# Redesigning a minibinder against a Lactobacillaceae prophage protein

The target was a prophage protein from Lactobacillaceae.

Target sequence: MKKTKDLDELVFEAGSLVTSIDALDDFVYDYFVNKNIDHSEKLSGLITVIKQYAENHYTDIDDLNTFGGDEQ

Starting binder: VSILTLFRAIVDRLAALFRAPLEAELAAAGGDGGKKKRRRRRRRRFLSFMDLLEEFLDLLARSATGLDESVRREIQEQYEDFRSLKEELEALD

Modelled complex:
Amino acid sequence: MKKTKDLDELVFEAGSLVTSIDALDDFVYDYFVNKNIDHSEKLSGLITVIKQYAENHYTDIDDLNTFGGDEQ
Amino acid sequence: VSILTLFRAIVDRLAALFRAPLEAELAAAGGDGGKKKRRRRRRRRFLSFMDLLEEFLDLLARSATGLDESVRREIQEQYEDFRSLKEELEALD
């Protein structure tokens, strides 16, 4: 199905975004939090909210993809 | 893995996730006021996410004094690229 394939691509892109933000979180932890650099707690707080938003977006798109079969 | 490859991947994914649905909605939304309100609300939430990421990147660039000069320069370049993307997406709104 063309629509299902398009949604699969969007789910993949959203998952890749979440994975990339997870790696960014690891970078902030390794290079800022562990070194006690100024603003490290604010950076960690911002990336945590950013990750939650990305995970929510992934879940929203993935839920749309689950409607690809028989409905109701 | 390079942090700069990671930033580029994030920017590319955001553009893909935002630009394609927005362009399709703009093409379809010429006369549909009710669906336009819901699409406008979705766009506002996504742009708020991009505002938060911009604040993070700005703070990251300003806080990177302990990193190698090449890494600091590349973080600054990614910040500027992100701001350009954000301005482009806001113009579509």
């Amino acid at each position: 199905m063309k629509k299902t394939k398009d949604l699969d691509e969007l789910v993949f892109e959203a998952g890749s975004l979440v994975t990339s933000i997870d790696a960014l979180d690891d970078f902030v932890y390794d290079y800022f939090v562990n070194k006690n650099i100024d603003h490290s707690e604010k950076l960690s707080g911002l990336i945590t909210v950013i990750k939650q938003y990305a995970e929510n977006h992934y879940t929203d798109i993935d839920d749309l993809n689950t409607f690809g079969g028989d409905e109701q | 893995v390079s942090i700069l490859t990671l930033f580029r991947a994030i920017v590319d994914r955001l553009a893909a996730l935002f630009r394609a649905p927005l362009e399709a909605e703009l093409a379809a939304a010429g006369g549909d006021g009710g669906k336009k309100k819901r699409r406008r609300r979705r766009r506002r939430r996504f742009l708020s996410f991009m505002d938060l990421l911009e604040e993070f990147l700005d703070l990251l660039a300003r806080s990177a004094t302990g990193l190698d000069e090449s890494v600091r320069r590349e973080i600054q370049e990614q910040y500027e690229d992100f701001r350009s993307l954000k301005e482009e997406l806001e113009a579509l709104d």

Nothing here was measured in the laboratory: all structures and binding effects were predicted by computer.

## 1. R42I+G66H

Binder Arg42 lay in helix 2 and Gly66 in a loop, but the starting design's placement was too uncertain to assign them contacts. Predicted binding became far stronger, and this design became the incumbent, the basis for further mutations.

Ile42 rested against target Asp60 and Leu64. His66 hydrogen-bonded to the target's Tyr31 backbone and touched its Phe32 and Ile37. Two well-separated anchors may have settled the binder, though neither was tested alone.

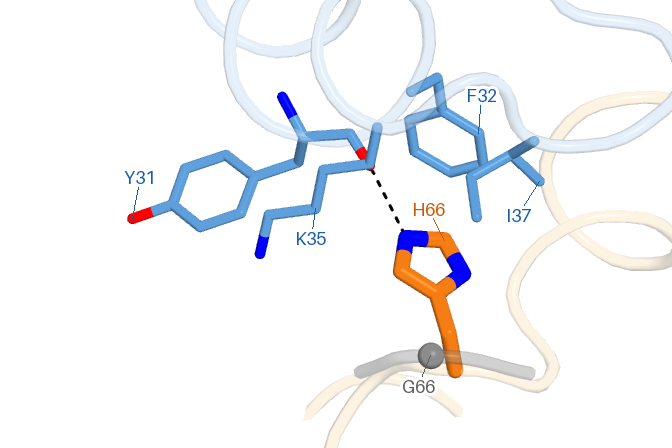
G66H beside target Tyr31, Phe32 and Ile37, with the old residue gray, the new one orange and target residues blue. In every panel, a dashed line is a polar contact in that particular model; the discussion ignores those that don't recur across predictions.

## 2. F7M+L52M+E55N+F56L

In helix 1, Phe7 touched target Leu24. In helix 2, Leu52 met target Ile50 and Tyr53, Glu55 paired with target Lys42, and Phe56 covered a hydrophobic patch. Predicted affinity fell.

Met52 added target Val49, but Met7 had no stable partner, the Lys42 salt bridge vanished, and Leu56 missed target Leu24 and Val28. Losing the aromatic rings plausibly loosened the packing.

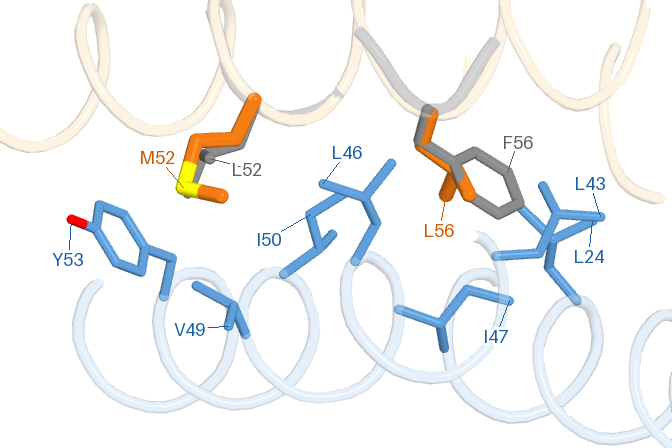
F56L+L52M among target Leu24, Leu43, Val49, Ile50 and Tyr53.

## 3. A20L+F56I+L59P+L60E

Ala20 in helix 1 grazed target Leu10, while binder Phe56, Leu59 and Leu60 clustered around target Leu43. The result was a far poorer predicted binder.

It could no longer be placed reliably. Proline disrupts helices and glutamate is costly to bury, so either could have undermined this end of helix 2.

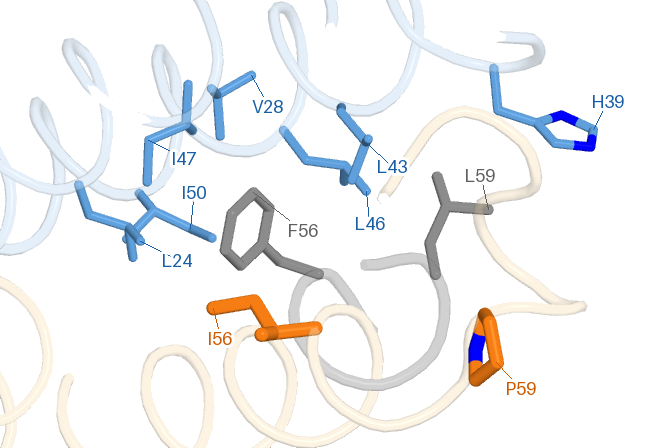
F56I+L59P laid onto the earlier design's pose, near target Leu24, His39 and Leu43.

## 4. L17I+A20I+P21E+R45N

In helix 1, Leu17 contacted target Glu13, Ala14 and Leu17, Ala20 skimmed target Leu10, and Pro21 lacked a lasting partner. Arg45 in helix 2 paired with target Asp60. Predicted affinity rose, and these mutations were kept.

Ile17, Ile20 and Glu21 all reached target Leu10, Glu21 hydrogen-bonded to target His57, and binder Arg13 gained a salt bridge to target Glu13. Together these apparently outweighed the lost Asp60 pairing.

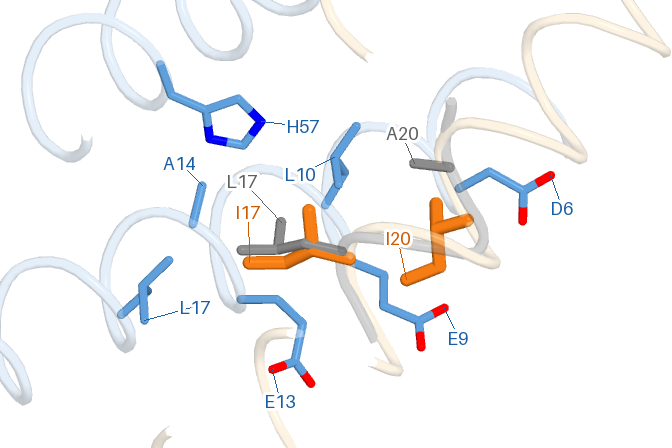
L17I+A20I facing target Glu9, Leu10, Glu13, Leu17 and His57.

## 5. G31D+F56L

Binder loop residue Gly31 had no regular contact, whereas Phe56 spanned target Leu24, Val28, Leu43, Leu46, Ile47 and Ile50. The pair was predicted to impair binding.

Asp31 formed a salt bridge with target Lys3, but Leu56 lost target Val28 and Ile47. Leucine may have been too small for the patch, or the loop may have needed glycine's flexibility.

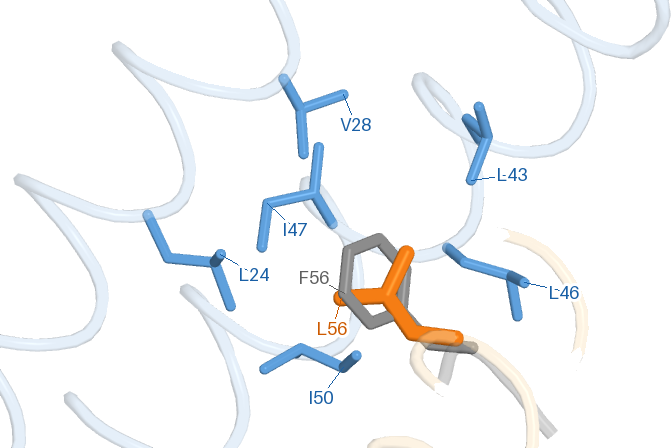
F56L amid target Leu24, Val28, Leu43, Leu46, Ile47 and Ile50.

## 6. I20M+E21R+F46K+L52S

Binder Ile20 and Glu21 touched target Leu10, Glu21 and helix 2's Phe46 engaged target His57, and Leu52 met target Ile50 and Tyr53. Predicted binding was weaker.

Met20 and Ser52 stayed in contact, but Arg21 and Lys46 disengaged. Losing both a hydrogen bond and aromatic packing at target His57 was a likely cause.

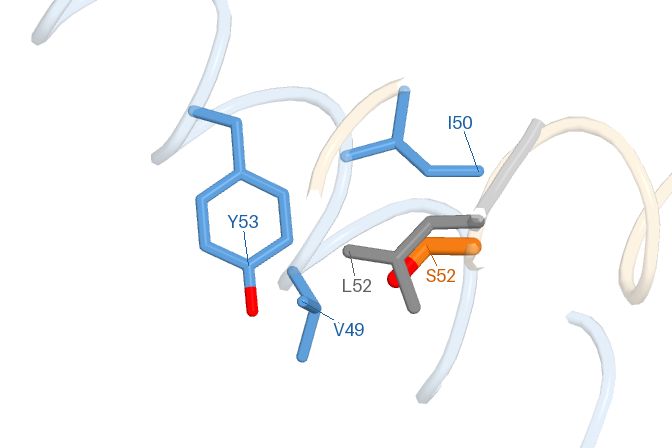
L52S next to target Val49, Ile50 and Tyr53.

## 7. R13N+S63M

Arg13 in helix 1 paired with target Glu13 and lay along its Ser16 and Leu17, while Ser63 in helix 2 touched target His39. This design was a poorer predicted binder.

Asn13 replaced the salt bridge with a hydrogen bond. Met63 added target Phe32 and Leu43, but binder Leu59 lost target His39 and Ala64 lost target Phe32, so methionine may partly have displaced its neighbors.

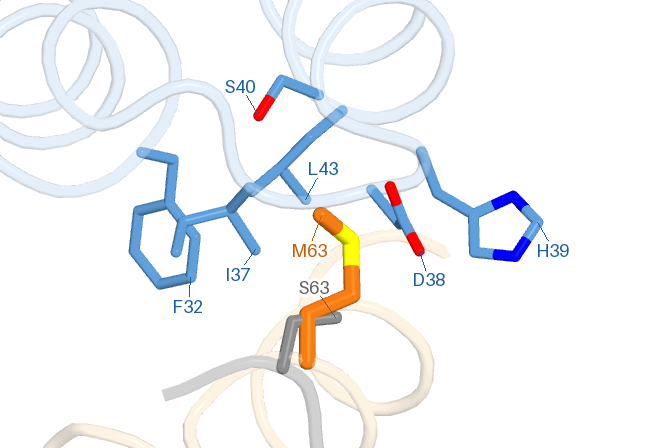
S63M near target Phe32, His39 and Leu43.

## 8. A16K+F49A

Ala16 in helix 1 touched target Glu13, and Phe49 in helix 2 contacted target Leu17, Ile50, Tyr53 and Ala54. Predicted affinity was essentially unchanged, and the incumbent stayed.

Ala49 retained only target Tyr53, while Lys16 formed salt bridges with target Glu9 and Glu13. Better charge pairing may have offset the lost packing.

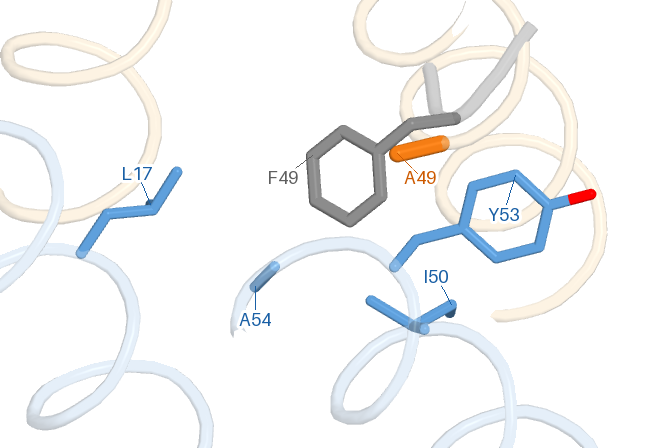
F49A opposite target Leu17, Ile50, Tyr53 and Ala54.

## 9. I3A+A9H+F46K+F49L

In helix 1, Ile3 met target Phe27 and Ala9 brushed target Ser20. Binder Phe46 and Phe49 both reached target Leu17. Predicted affinity fell below the incumbent's.

Ala3 and His9 kept the same partners, but Lys46 only grazed target His57, and Leu49 held just target Ile50 and Tyr53. Binder Leu6 also lost target Ser20 and Leu24, suggesting looser packing along both helices.

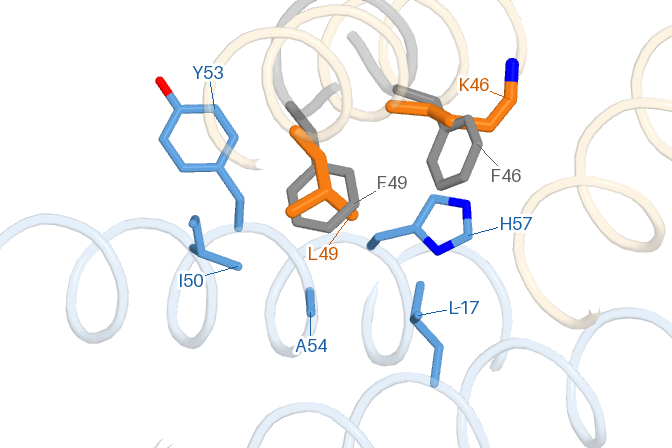
F49L+F46K with target Leu17, Ile50, Tyr53 and His57.

## 10. A16G+I20V

Binder Ala16 lay against target Glu13, and Ile20 against target Glu9 and Leu10. Shortening both weakened predicted binding.

Gly16 made no lasting contact, Val20 traded target Glu9 for Glu13, and binder Leu6, Phe7 and Ile17 shed contacts. Glycine's flexibility may have unsettled helix 1.

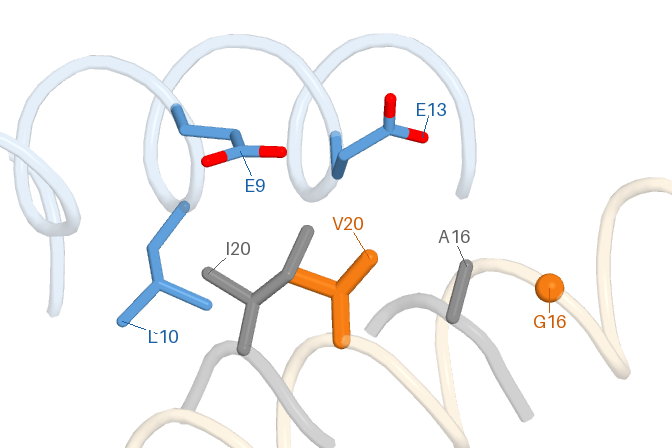
I20V+A16G by target Glu9, Leu10 and Glu13, with the old binder laid onto the new pose.

## 11. I3E+R38L+I42F+L67E

Binder Ile3 touched target Phe27, Arg38 in helix 2 met target Leu64, Ile42 contacted target Asp60, Ile61 and Leu64, and loop residue Leu67 met target Phe32. Predicted affinity fell sharply.

Glu3 and Leu38 kept their partners, but Phe42 switched to target His57 and Glu67 merely skimmed target Tyr31. The ring may have fitted poorly in isoleucine's place, and the new charges probably suited the aromatic surface badly.

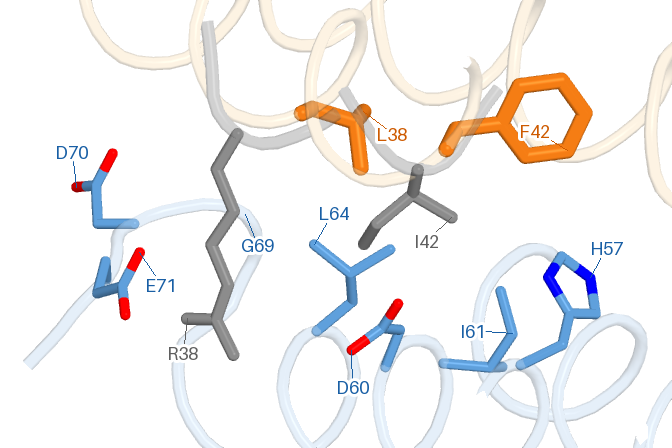
I42F+R38L near target His57, Asp60, Ile61 and Leu64.

## 12. E55A+F56L

Binder Glu55 rested on target Leu46, part of the patch beneath Phe56. These mutations were predicted to impair binding.

Ala55 preserved its contact, but Leu56 lost target Leu24, Val28 and Ile47, again suggesting that leucine underfilled this site.

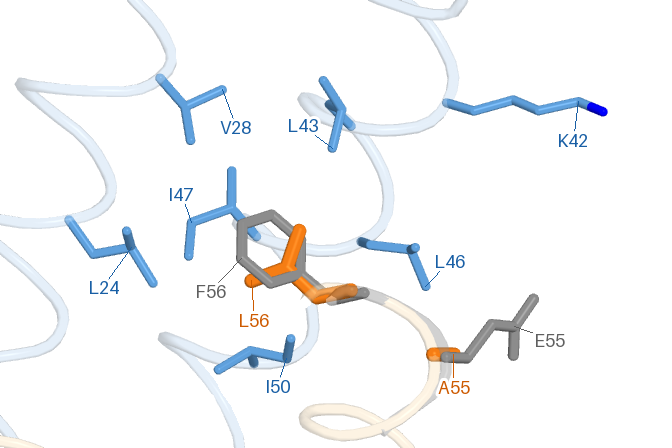
F56L+E55A beside target Leu24, Val28, Lys42, Leu46 and Ile47.

## 13. R38L+L52Y+S63E+A64L

Binder Arg38 met target Leu64, Leu52 met target Ile50 and Tyr53, and Ser63 and loop residue Ala64 touched target His39 and Phe32, respectively. Predicted binding was much weaker.

Tyr52 added target Val49 and Glu63 hydrogen-bonded to target His39. However, binder Leu64 made only glancing contacts, and His66 lost its hold on target Tyr31 and Phe32. Larger neighbors may have dislodged this loop anchor.

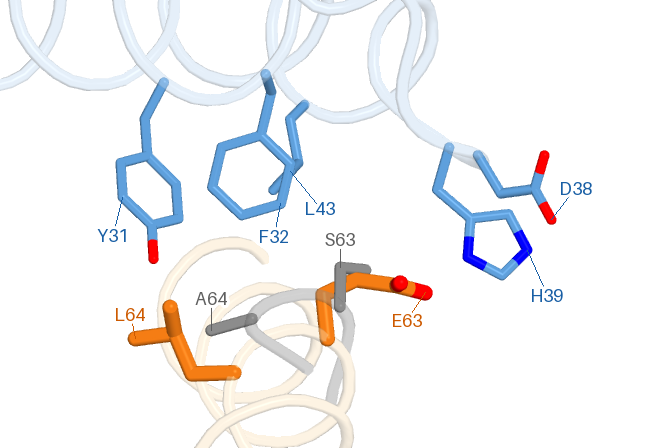
S63E+A64L next to target Tyr31, Phe32 and His39.

## 14. F49L+L53V

Binder Phe49 touched target Leu17, Ile50, Tyr53 and Ala54, and Leu53, a helical turn away, shared target Ile50. This was a better predicted binder and became the incumbent.

Leu49 gave up only target Leu17, and Val53 retained target Ile50. Binder Ser48 and Arg39 gained target Tyr53 and Leu64, respectively, and Lys35 hydrogen-bonded to the target's Gly68 backbone. Slimmer side chains may have let helix 2 seat better. F49L had also appeared in design 9, so its companions evidently mattered.

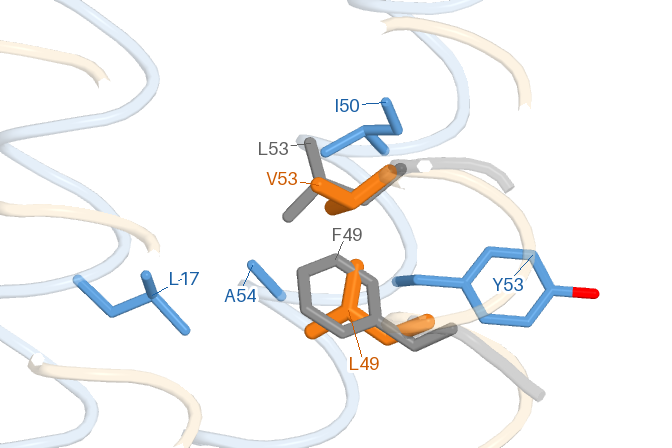
F49L+L53V facing target Leu17, Ile50, Tyr53 and Ala54.

## 15. I3L+I10Y+D32E+F56L

Binder Ile3 met target Phe27, Ile10 in helix 1 touched target Ser20 and Leu24, loop residue Asp32 had no stable partner, and Phe56 occupied its patch. Predicted affinity dropped.

The binder shifted, with Tyr10 hydrogen-bonding to target His57, Leu3 leaving target Phe27 and Leu56 missing target Val28. The new contacts apparently failed to repay the disturbed packing.

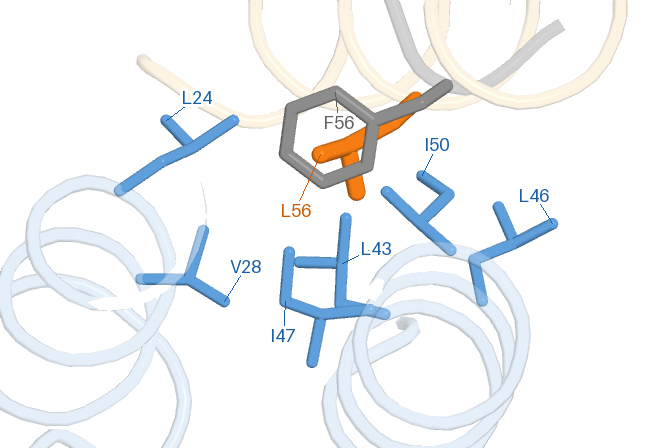
F56L with target Leu24, Val28, Leu43, Leu46 and Ile50.

## 16. R13N+E23R

In helix 1, Arg13 formed a salt bridge with target Glu13, while Glu23 made no persistent contact. Predicted binding stayed about level, and neither mutation was kept.

Asn13 hydrogen-bonded to target Glu13 and the Leu17 backbone, and Arg23 paired with target Asp6 and Glu9. These gains may have balanced the lost salt bridge and reduced helix 2 packing.

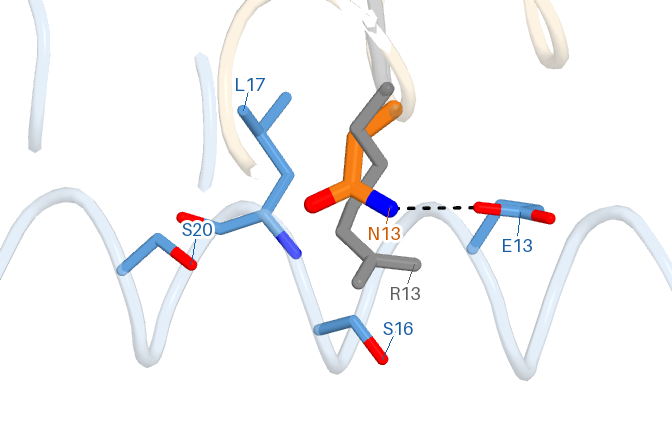
R13N alongside target Glu13, Ser16, Leu17 and Ser20.

## 17. I20V+R39K+F46Y+L49A

Binder Ile20 touched target Glu9 and Leu10, Arg39 met target Leu7 and Leu64, Phe46 met target Leu17 and His57, and Leu49 covered target Ile50, Tyr53 and Ala54. The combination was predicted to impair binding severely.

Lys39 and Tyr46 disengaged, Val20 kept only target Leu10, and Ala49 only target Tyr53. Accumulated packing losses probably explained the decline.

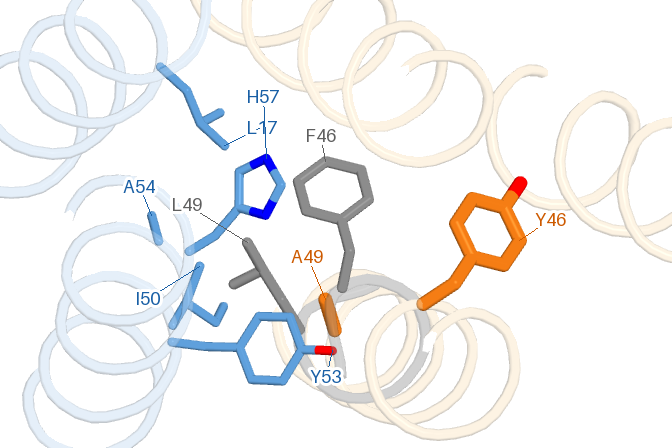
L49A+F46Y opposite target Leu17, Ile50, Tyr53 and His57.

## 18. I10Y+R13I+I17H+S63L

Binder Ile10 contacted target Ser20 and Leu24, Arg13 and Ile17 shared target Glu13 and Leu17, and Ser63 touched target His39. Predicted affinity hardly moved, so the incumbent remained.

Tyr10 met target Ser16 and Leu17, Ile13 touched target Glu13 without a salt bridge, and His17 reached target Leu10. Leu63 added target Phe32 and Leu43. Gains and losses seemingly cancelled.

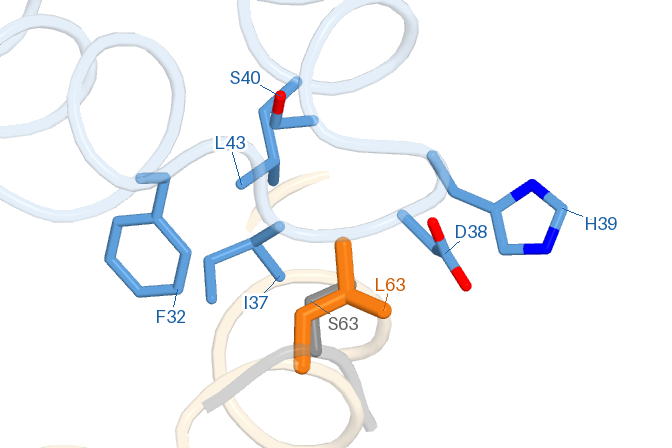
S63L beside target Phe32, His39 and Leu43.

## What the target wants from a binder

Design 14 was the best overall, a far better predicted binder than the start, carrying L17I+A20I+P21E+R42I+R45N+F49L+L53V+G66H.

Final binder: VSILTLFRAIVDRLAAIFRIELEAELAAAGGDGGKKKRRRRIRRNFLSLMDLVEEFLDLLARSATHLDESVRREIQEQYEDFRSLKEELEALD

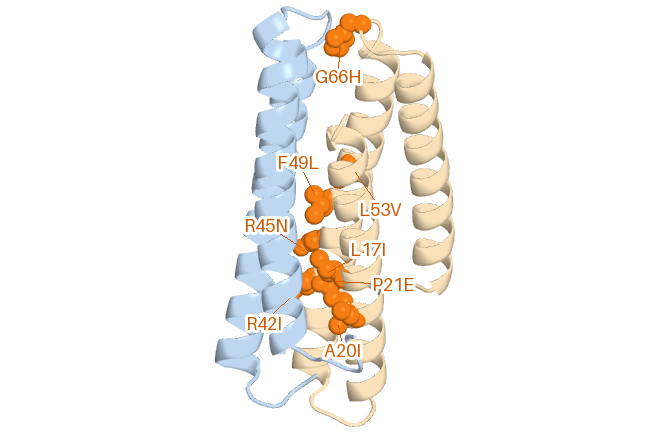
The final complex, with the target pale blue, the binder pale orange and side chains that differ from the start as orange spheres.

The predictions favored a broad hydrophobic face on two helices, although mutations always came in groups, so individual preferences remained inferences. On binder helix 2, they favored branched Ile42 against target Ile61 and Leu64, aromatic Phe46 at target His57, and medium aliphatic residues at 49, 52 and 53 around target Ile50. Phe56, Leu59 and Leu60 covered the patch around target Leu43.

On helix 1, hydrophobic residues at 3, 6, 7, 10, 14, 17 and 20 followed the target from Phe27 to Leu10. Polar contacts completed the interface: Glu21 with target His57, loop residue His66 with the target's Tyr31 backbone, and the more replaceable Arg13 with target Glu13.

Every design that replaced binder Phe46 or Phe56 had weaker predicted binding. The predictions also argued against proline or glycine in the contacting helices, charges in place of Leu60 or Leu67, and added bulk at binder position 64, beside the loop anchor.